Mutations in an antibody Fv modelled against a Chromobacterium DUF7079 protein

The starting design was an antibody Fv whose heavy chain (HC) lay across loops and helices of a DUF7079 family protein from Chromobacterium, with the light chain (LC) at the edge of the site. All structures and binding effects described here were computed, and none was measured.

Target, possibly one domain of the protein: MENEDELKELCISLSDLFAASDIDYKQIAKKAAKYQISQVENTLFNLVGPILWRECYSTTPEVWGYSGDWLWSEIQNNLTEEKNSNAIKKAYFYIRSIFIKWTIRDEWNRLKDEIHACKSQASQGQ

Starting design: VH: EVQLVESGGGLVQPGGSLRLSCAASGFSSIFSIYHWVRQAPGKGLEWVGWIKRFPGQANYADSVKGRFTISADTSKNTAYLQMNSLRAEDTAVYYCARGSSKSWGLPGEAYFFKYWGQGTLVTVSS VL: DIQMTQSPSSLSASVGDRVTITCRASQDISSFLAWYQQKPGKAPKLLIYSASSLQSGVPSRFSGSGSGTDFTLTISSLQPEDFATYYCQQYFSFPLTFGQGTKVEIK

Co-folded model of the target and the binder:
Amino acid sequence: MENEDELKELCISLSDLFAASDIDYKQIAKKAAKYQISQVENTLFNLVGPILWRECYSTTPEVWGYSGDWLWSEIQNNLTEEKNSNAIKKAYFYIRSIFIKWTIRDEWNRLKDEIHACKSQASQGQ
Amino acid sequence: EVQLVESGGGLVQPGGSLRLSCAASGFSSIFSIYHWVRQAPGKGLEWVGWIKRFPGQANYADSVKGRFTISADTSKNTAYLQMNSLRAEDTAVYYCARGSSKSWGLPGEAYFFKYWGQGTLVTVSS
Amino acid sequence: DIQMTQSPSSLSASVGDRVTITCRASQDISSFLAWYQQKPGKAPKLLIYSASSLQSGVPSRFSGSGSGTDFTLTISSLQPEDFATYYCQQYFSFPLTFGQGTKVEIK
């Protein structure tokens, strides 16, 4: 991602994989299709996932909504924390990323299939 | 499309136990939140509690704490309501309910109910 | 706990009438309020969320207004299928609580 606004938009789109109801994979895939799969994977599991994963464990029910601006702010705060963390915390962050990948592997695999479908349609010269 | 089907209602004596099921069908996130809402005959709606399908945390109304347990089967997309030490005032139609499409975003989309089951009647009488 | 008080508890109206139902919260709940319609023997149906946002598929004759403690559901021109019981619900804080309901009957 070379544009901060583009990265923010991708993060907001990928956050829909953490929806409490139905996931619109085709809508997410349309927005993600202009990026390499490896970029989408890195964004999902290293930027978005760590923020929304911790919210799954909230025992204090916050009825207040979250926004894309909130998500982006939390991503920036988390990146700063990771940059300034010691080696033990960095190892924890890596292990957390692996656990998040395992937990939503079916959702991620489904999204990958839809992204490939979007790319194939675009390459056929619509 | 989400569909919710409750089952397990019936007639039970005071002090008895009963287990209700809520089977969900359609595409569903592992981050789903299931709610139980009950309605005594001729009366209004009362929220009973909720469970996060992942990681399995539950919360309860004071009127049922210590007597009712909400659980979820991650492999079956099913939530359960175990009701113990039943009282006459627990007589009601029990609904399973779920919120809108996002667990985050605009205010509390998981905490007002777009999806409802048909309800199952529990009668506590000697 | 936040108490939700609806008024009136029941009303009679004719097809075509404008119907107004009010809901009062015991404390400020901002705009975290939903409205439901329930017909006999059926589950509730979501009409309005966030005090004024119309749920997809709900006819435009339904509208909601208010914030803070005082909220209103309005049916601009009552139809035969609108005879039902209506409930408000706050989702500002736990426990989630409902109003006691307003029954709308045919005159």
């Amino acid at each position: 991602m070379e544009n901060e606004d583009e990265l923010k938009e991708l993060c907001i789109s990928l956050s829909d994989l953490f929806a409490a109801s139905d996931i619109d994979y085709k809508q997410i895939a349309k927005k993600a299709a202009k990026y390499q799969i490896s970029q989408v994977e890195n964004t999902l599991f290293n930027l978005v996932g760590p923020i929304l994963w911790r919210e799954c464990y909230s025992t204090t029910p916050e009825v207040w909504g979250y926004s894309g601006d909130w998500l982006w702010s939390e991503i920036q705060n988390n990146l700063t924390e990771e940059k300034n963390s010691n080696a033990i915390k960095k190892a924890y962050f890596y292990i957390r990323s692996i656990f998040i990948k395992w937990t939503i592997r079916d959702e991620w695999n489904r999204l990958k299939d839809e992204i490939h479908a979007c790319k194939s349609q675009a390459s056929q010269g619509q | 499309e989400v569909q919710l089907v409750e089952s397990g209602g019936g007639l039970v004596q005071p002090g008895g136990s009963l287990r209700l099921s809520c089977a969900a069908s359609g595409f569903s996130s592992i981050f789903s939140i299931y709610h139980w809402v009950r309605q005594a005959p001729g009366k209004g709606l009362e929220w009973v509690g909720w469970i996060k399908r992942f990681p399995g945390q539950a919360n309860y109304a004071d009127s049922v704490k210590g007597r009712f347990t909400i659980s979820a089967d991650t492999s079956k997309n099913t939530a359960y309501l175990q009701m113990n030490s039943l009282r006459a005032e627990d007589t009601a139609v029990y609904y399973c309910a779920r919120g809108s499409s996002k667990s985050w975003g605009l205010p509390g989309e998981a905490y007002f109910f777009k999806y409802w089951g048909q309800g199952t009647l529990v009668t506590v009488s000697s | 706990d936040i108490q939700m008080t609806q008024s009136p508890s029941s009303l009679s109206a004719s097809v075509g009438d404008r119907v107004t139902i009010t809901c009062r919260a015991s404390q400020d709940i901002s705009s975290f309020l939903a409205w439901y319609q329930q017909k006999p023997g059926k589950a509730p149906k979501l009409l309005i969320y966030s005090a004024s946002s119309l749920q997809s598929g709900v006819p435009s004759r339904f509208s909601g207004s208010g914030s803070g403690t005082d909220f209103t559901l309005t049916i601009s021109s009552l139809q035969p299928e609108d005879f039902a019981t209506y409930y408000c619900q706050q989702y500002f804080s736990f426990p989630l609580t409902f109003g006691q309901g307003t029954k709308v009957e045919i005159k």

Numbering is sequential along each chain. Binder residues carry HC or LC, and all others belong to the target. CDR-H1 hydrogen-bonded to the target's Ala19–Ser21 loop, while CDR-H2 lay against Trp53 and Cys56–Pro61. In CDR-H3, HC Trp104 packed among Ser15, Leu52, Tyr66, Ser67 and Leu71. LC phenylalanines met Pro61 and Trp64. Each round was compared with the best design up to that point, the parent sequence.

Round 1. HC Lys102Leu replaced a CDR-H3 lysine that grazed Asp16, Ala19 and Ala20. Predicted binding was reduced. The variant could not be placed reliably on the target. A positive charge may suit the acidic neighbourhood of Asp16 better than a hydrophobic group.

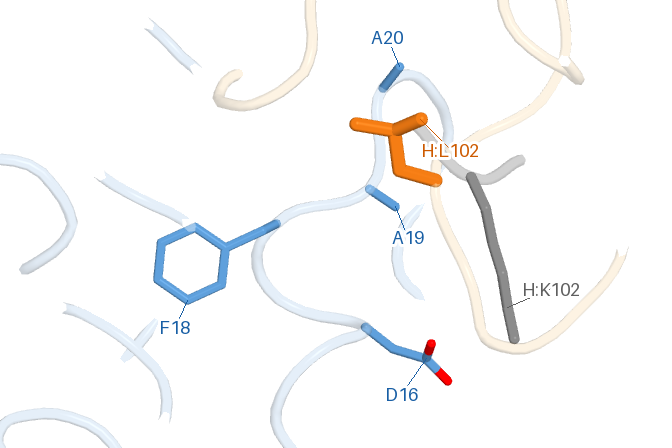
HC Lys102Leu, overlaid on the parent pose, near Asp16, Phe18, Ala19 and Ala20 (old side chain gray, new orange, target blue). Only one of the repeated predictions is pictured each time, with dashes for its possible hydrogen bonds; only those that persist from model to model count as bonds in the text.

Round 2. HC Phe54Gln/HC Ser103Leu/LC Phe32Leu changed a CDR-H2 ring resting on Trp53, Tyr57 and Thr103, a CDR-H3 serine brushing Ala19, and a CDR-L1 ring against Trp64. The combination was computed to be unfavorable, and its pose was uncertain. Losing aromatic packing at two sites was a plausible cause, although no mutation was isolated.

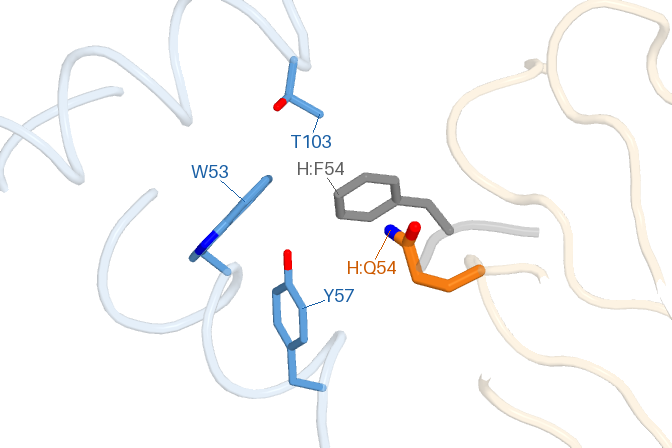
HC Phe54Gln, overlaid on the parent pose, with Trp53, Tyr57 and Thr103.

Round 3. HC Phe112Asn altered a CDR-H3 residue with no lasting target contact. The predicted effect was positive, and the variant became the parent sequence. The asparagine also stayed off the target, but the HC Ile30 backbone gained a hydrogen bond to Glu107. Any benefit was probably indirect, perhaps through loop positioning.

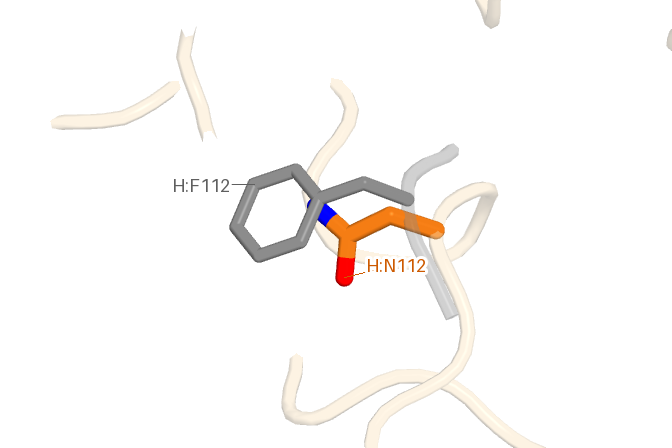
HC Phe112Asn, with no target residue close enough to draw.

Round 4. HC Ser32Gln/HC Pro55Asn/HC Tyr111Phe replaced a serine now only skimming Ala19–Ser21, a proline against Tyr57 and a tyrosine against Pro61. The variant was expected to be a weaker binder. No dependable pose emerged. Added bulk beside the target loop, a more flexible CDR-H2 or the missing hydroxyl could each have contributed.

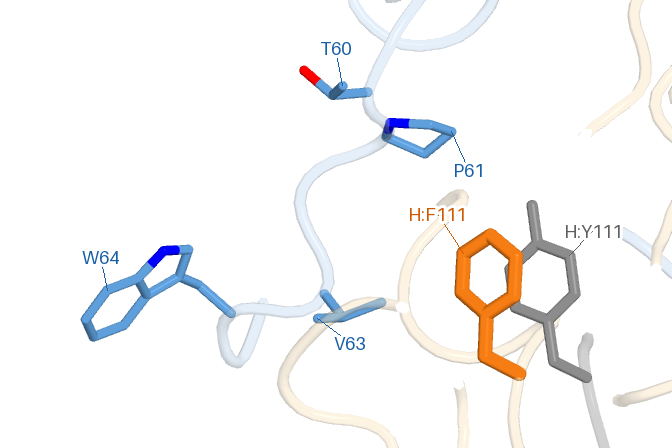
HC Tyr111Phe with Thr60, Pro61, Val63 and Trp64.

Round 5. HC Ser29Phe changed a CDR-H1 serine that hydrogen-bonded to the Ala19 backbone and packed against Ile23. By the model, the variant was much less likely to bind, and its placement was unresolved. Phenylalanine cannot make that side-chain hydrogen bond and was probably too large to sit so near the target backbone.

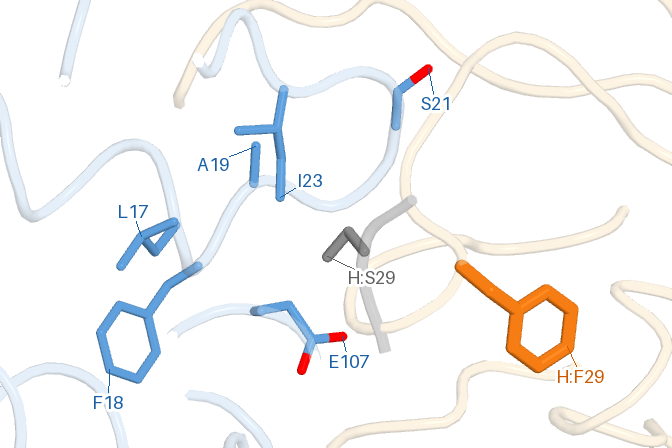
HC Ser29Phe, overlaid on the parent pose, with Leu17, Phe18, Ala19, Ser21, Ile23 and Glu107.

Round 6. HC Phe31Trp/LC Tyr91Ile/LC Ser93Ile altered a CDR-H1 ring nestled among Phe18, Cys56 and Ile104, plus two CDR-L3 residues in marginal contact with Pro61. The predicted effect was negative. The model settled on no clear pose. Tryptophan may have overfilled the hydrophobic site, but the LC mutations could equally have been responsible.

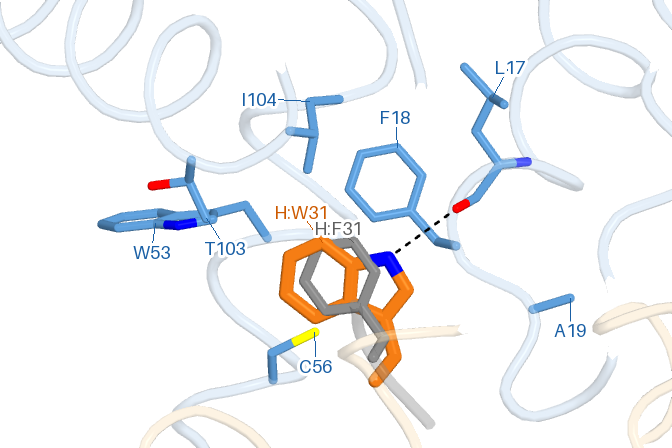
HC Phe31Trp with Phe18, Trp53, Cys56, Ile104 and neighbouring target residues.

Round 7. HC Ser28Gln/HC Ile30Leu/HC Gly105Leu replaced a serine grazing Ser21, Ile23, Glu107 and Arg110, an isoleucine against Thr103 and Glu107, and a glycine just reaching Gly65 and Tyr66. Predicted binding was greatly improved, and all three were carried forward. HC Leu105 packed against Ile12, Tyr66, Ser67 and Leu71 and formed a backbone hydrogen bond with Tyr66. HC Leu30 kept the Thr103 contact, HC Gln28 made no steady contact, and HC Arg98 gained a hydrogen bond to Ser21. Filling a hydrophobic patch that glycine had left bare was the likeliest explanation, though it was not tested alone.

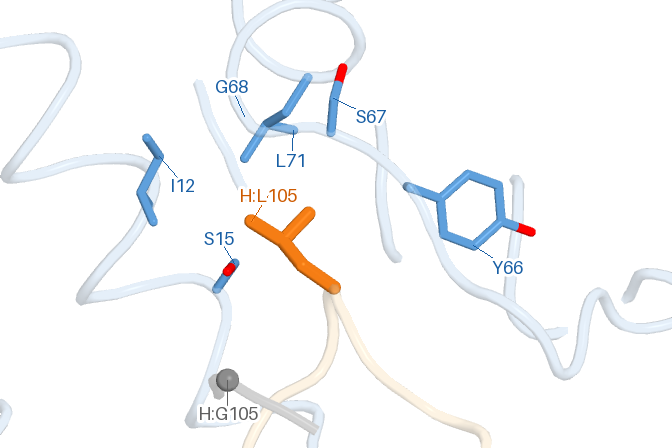
HC Gly105Leu, with the parent overlaid on the variant pose, near Ile12, Ser15, Tyr66, Ser67, Gly68 and Leu71.

Round 8. HC Gln28Ser/HC Tyr34Phe/LC Phe94Leu changed two CDR-H1 residues lacking steady target contact and a CDR-L3 ring against Pro61 and Val63. The set was computed to be favorable and entered the parent sequence. LC Leu94 retained only Pro61, HC Ser28 brushed Ser21 and Asp22, and HC Phe34 stayed clear of the target. HC Ser29 gained a backbone hydrogen bond with Ser21, and HC Ser32 packed against it, while contacts with Glu107 loosened. CDR-H1 may have seated better on the Ser21 loop.

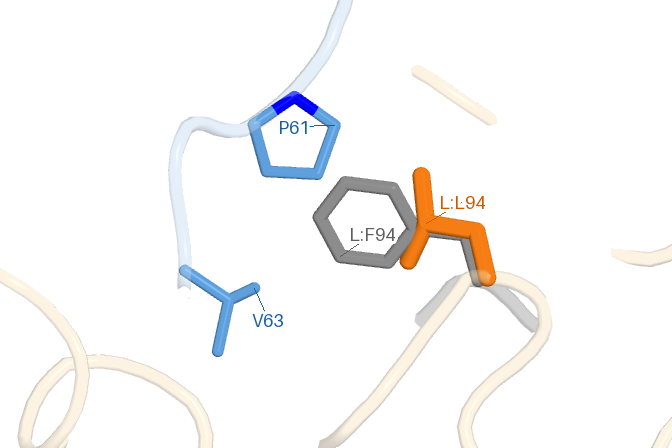
LC Phe94Leu with Pro61 and Val63.

Round 9. HC Leu30Ile/HC Ser103Gly/HC Pro107Arg replaced a leucine now loosely touching Thr103, Ile104 and Glu107, a serine skimming Asp16 and Ala19, and a proline against Gly65. A much weaker binder was expected. The isoleucine packed on Thr103, the arginine met Tyr66 and the glycine made only faint contacts, while HC Ser29 and HC Ser32 lost their hold on Ser21. Removing a proline and adding a glycine may have made CDR-H3 too flexible.

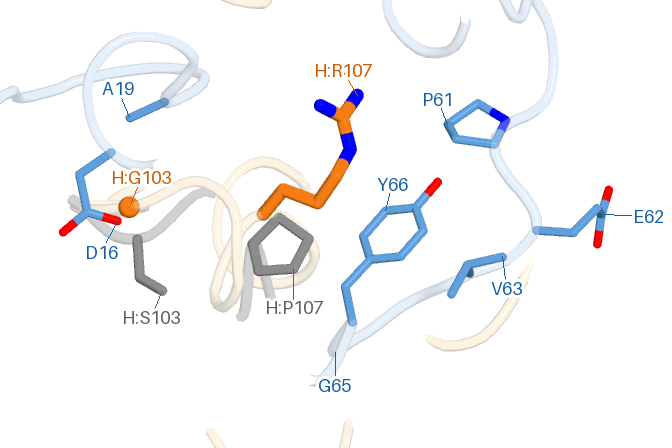
HC Pro107Arg/HC Ser103Gly with Asp16, Ala19, Pro61, Glu62, Val63, Gly65 and Tyr66.

Round 10. HC Leu105Gly/HC Asn112Phe/LC Leu94Phe restored starting residues in place of the leucine on the Ile12–Leu71 patch, the non-contacting asparagine and the leucine against Pro61. The predicted effect was strongly negative, with no trustworthy pose. This fitted a major role for HC Leu105, but the other reversions also undid mutations from rounds with predicted gains.

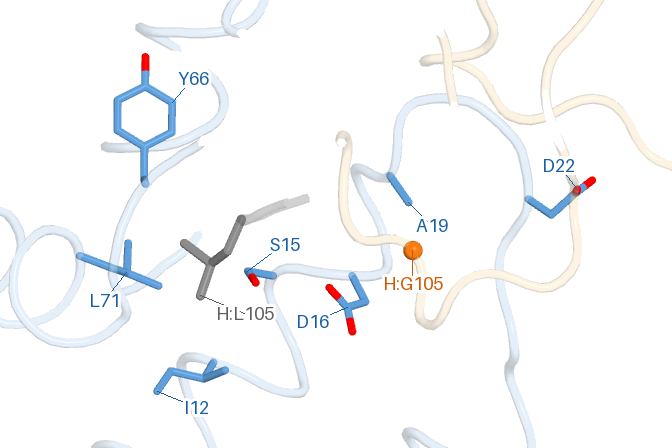
HC Leu105Gly, overlaid on the parent pose, with Ile12, Ser15, Tyr66, Leu71 and neighbouring target residues.

Round 11. LC Ser53Thr altered a CDR-L2 residue without steady target contact. Predicted binding was essentially unchanged, and the parent sequence was kept. Threonine likewise stayed off the target, so its extra methyl group presumably had little to act on.

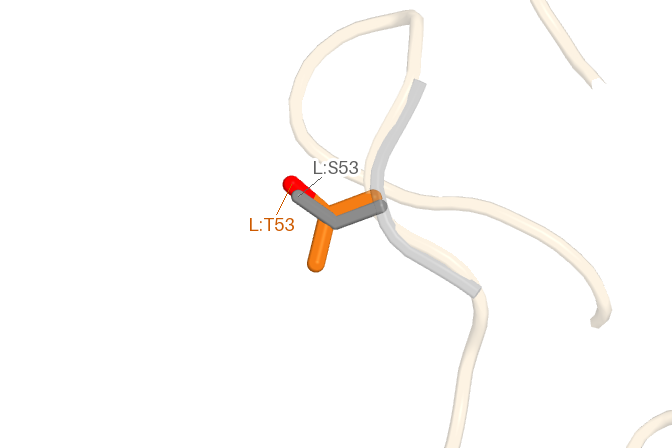
LC Ser53Thr, with no target residue within drawing range.

Round 12. HC Phe27Asp/HC Lys52Leu/HC Phe54Tyr changed a ring against Arg110, a lysine hydrogen-bonded to the Cys56 and Ser58 backbones, and a ring against Trp53, Cys56 and Thr103. The model rated the variant far less likely to bind and could not position it with confidence. Leucine cannot donate the lysine's hydrogen bonds to backbone carbonyls, a likely cost that could not be separated from the two ring changes.

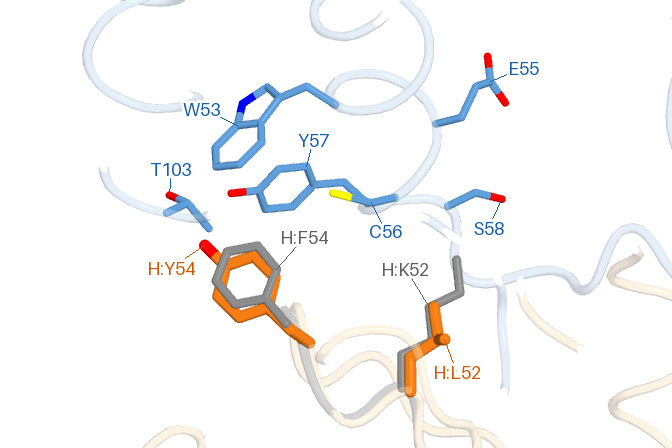
HC Phe54Tyr/HC Lys52Leu, overlaid on the parent pose, with Trp53, Glu55, Cys56, Tyr57, Ser58 and Thr103.

Round 13. HC Ser103Thr/LC Tyr91Met/LC Phe92Tyr replaced a serine brushing Asp16 and Ala19, a tyrosine brushing Val63 and a phenylalanine against Trp64. Predicted binding was sharply reduced. The threonine only grazed Ala19, and neither new LC residue held a contact. HC Phe27 left Arg110, and HC Ser29 and HC Ser32 lost Ser21 contacts. Weakened packing at Trp64 may have let the whole Fv shift.

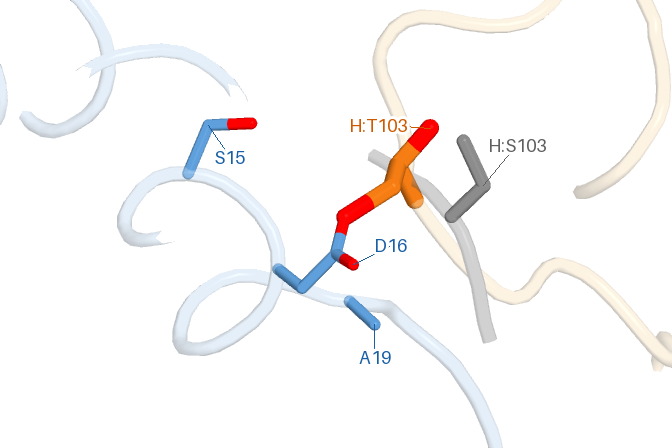
HC Ser103Thr with Ser15, Asp16 and Ala19.

Round 14. HC Phe27Asp, this time alone, replaced the CDR-H1 ring against Arg110. It was computed to be highly unfavorable. The aspartate lay close to the target's Asp22, and HC Ser29, HC Ser32 and HC Ile33 lost contacts with Ala20 or Ser21. Charge repulsion and lost packing probably displaced the loop. This mutation could have accounted for much of round 12's result.

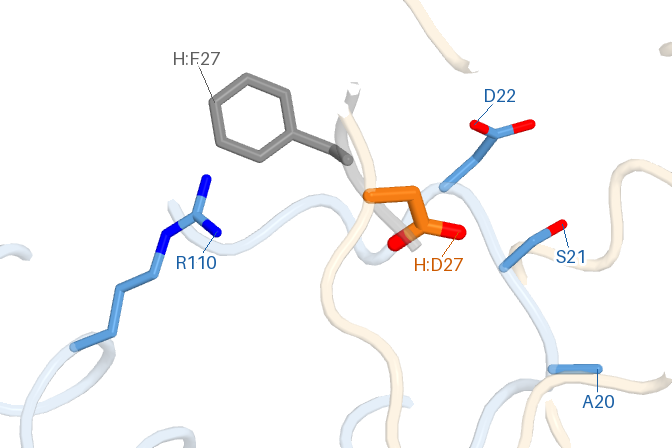
HC Phe27Asp with Ala20, Ser21, Asp22 and Arg110.

Round 15. HC Ile33Leu changed a CDR-H1 residue that packed against Ala20 and shared a backbone hydrogen bond with it. The variant was expected to be a far weaker binder. The hydrogen bond survived, but the Ala20 packing was lost, as was that of HC Arg98 on Ser21. Isoleucine's branch near the backbone may have fitted better, though these modest changes did not fully explain so large an effect.

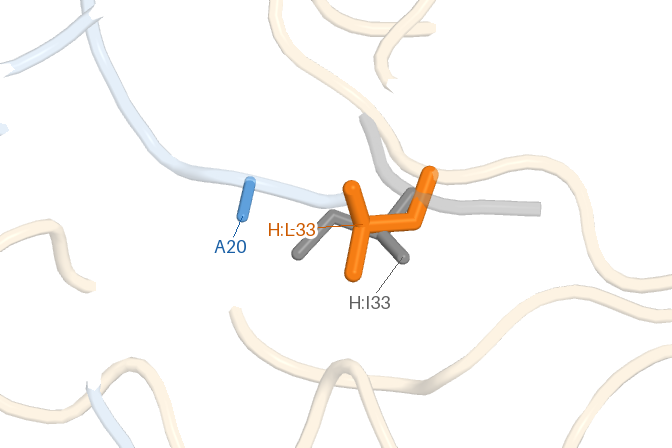
HC Ile33Leu with Ala20.

The best design came from round 8 and carried HC Ile30Leu/HC Tyr34Phe/HC Gly105Leu/HC Phe112Asn/LC Phe94Leu. Its interface was modelled confidently, and its predicted binding was greatly improved over the start.

Final design: VH: EVQLVESGGGLVQPGGSLRLSCAASGFSSLFSIFHWVRQAPGKGLEWVGWIKRFPGQANYADSVKGRFTISADTSKNTAYLQMNSLRAEDTAVYYCARGSSKSWLLPGEAYNFKYWGQGTLVTVSS VL: DIQMTQSPSSLSASVGDRVTITCRASQDISSFLAWYQQKPGKAPKLLIYSASSLQSGVPSRFSGSGSGTDFTLTISSLQPEDFATYYCQQYFSLPLTFGQGTKVEIK

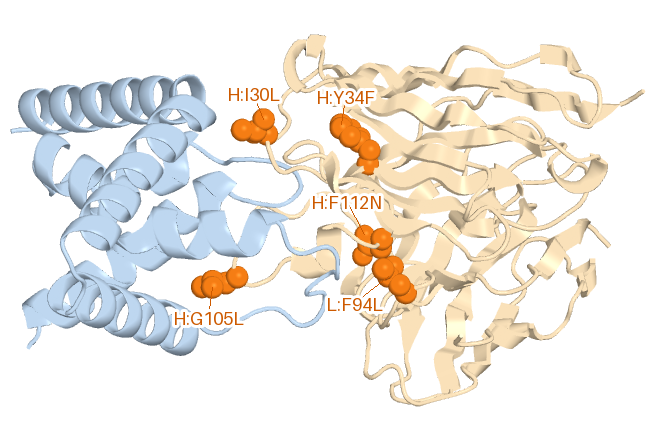
The final complex, with the target pale blue, the binder pale orange and side chains differing from the start as orange spheres.

Overall, the predictions favored a close fit to the target's Ala19–Asp22 loop, with a small hydrogen-bonding serine at HC 29, isoleucine at HC 33, and positive charge from HC Arg98 and HC Lys102 near Asp22. They also favored hydrophobic cover around Tyr66, supplied by HC Leu105 and the never-mutated HC Trp104. The preferred model kept phenylalanines at HC 27 against Arg110, HC 31 against Phe18, HC 54 against Trp53, and LC 32 and LC 92 against Trp64, with HC Lys52 bonding to the target backbone. Apart from HC Phe27, these last residues were varied only in combinations. The predictions argued against negative charge near Asp22, bulk at HC 29, removal of the charge at HC 102, and even a conservative leucine at HC 33.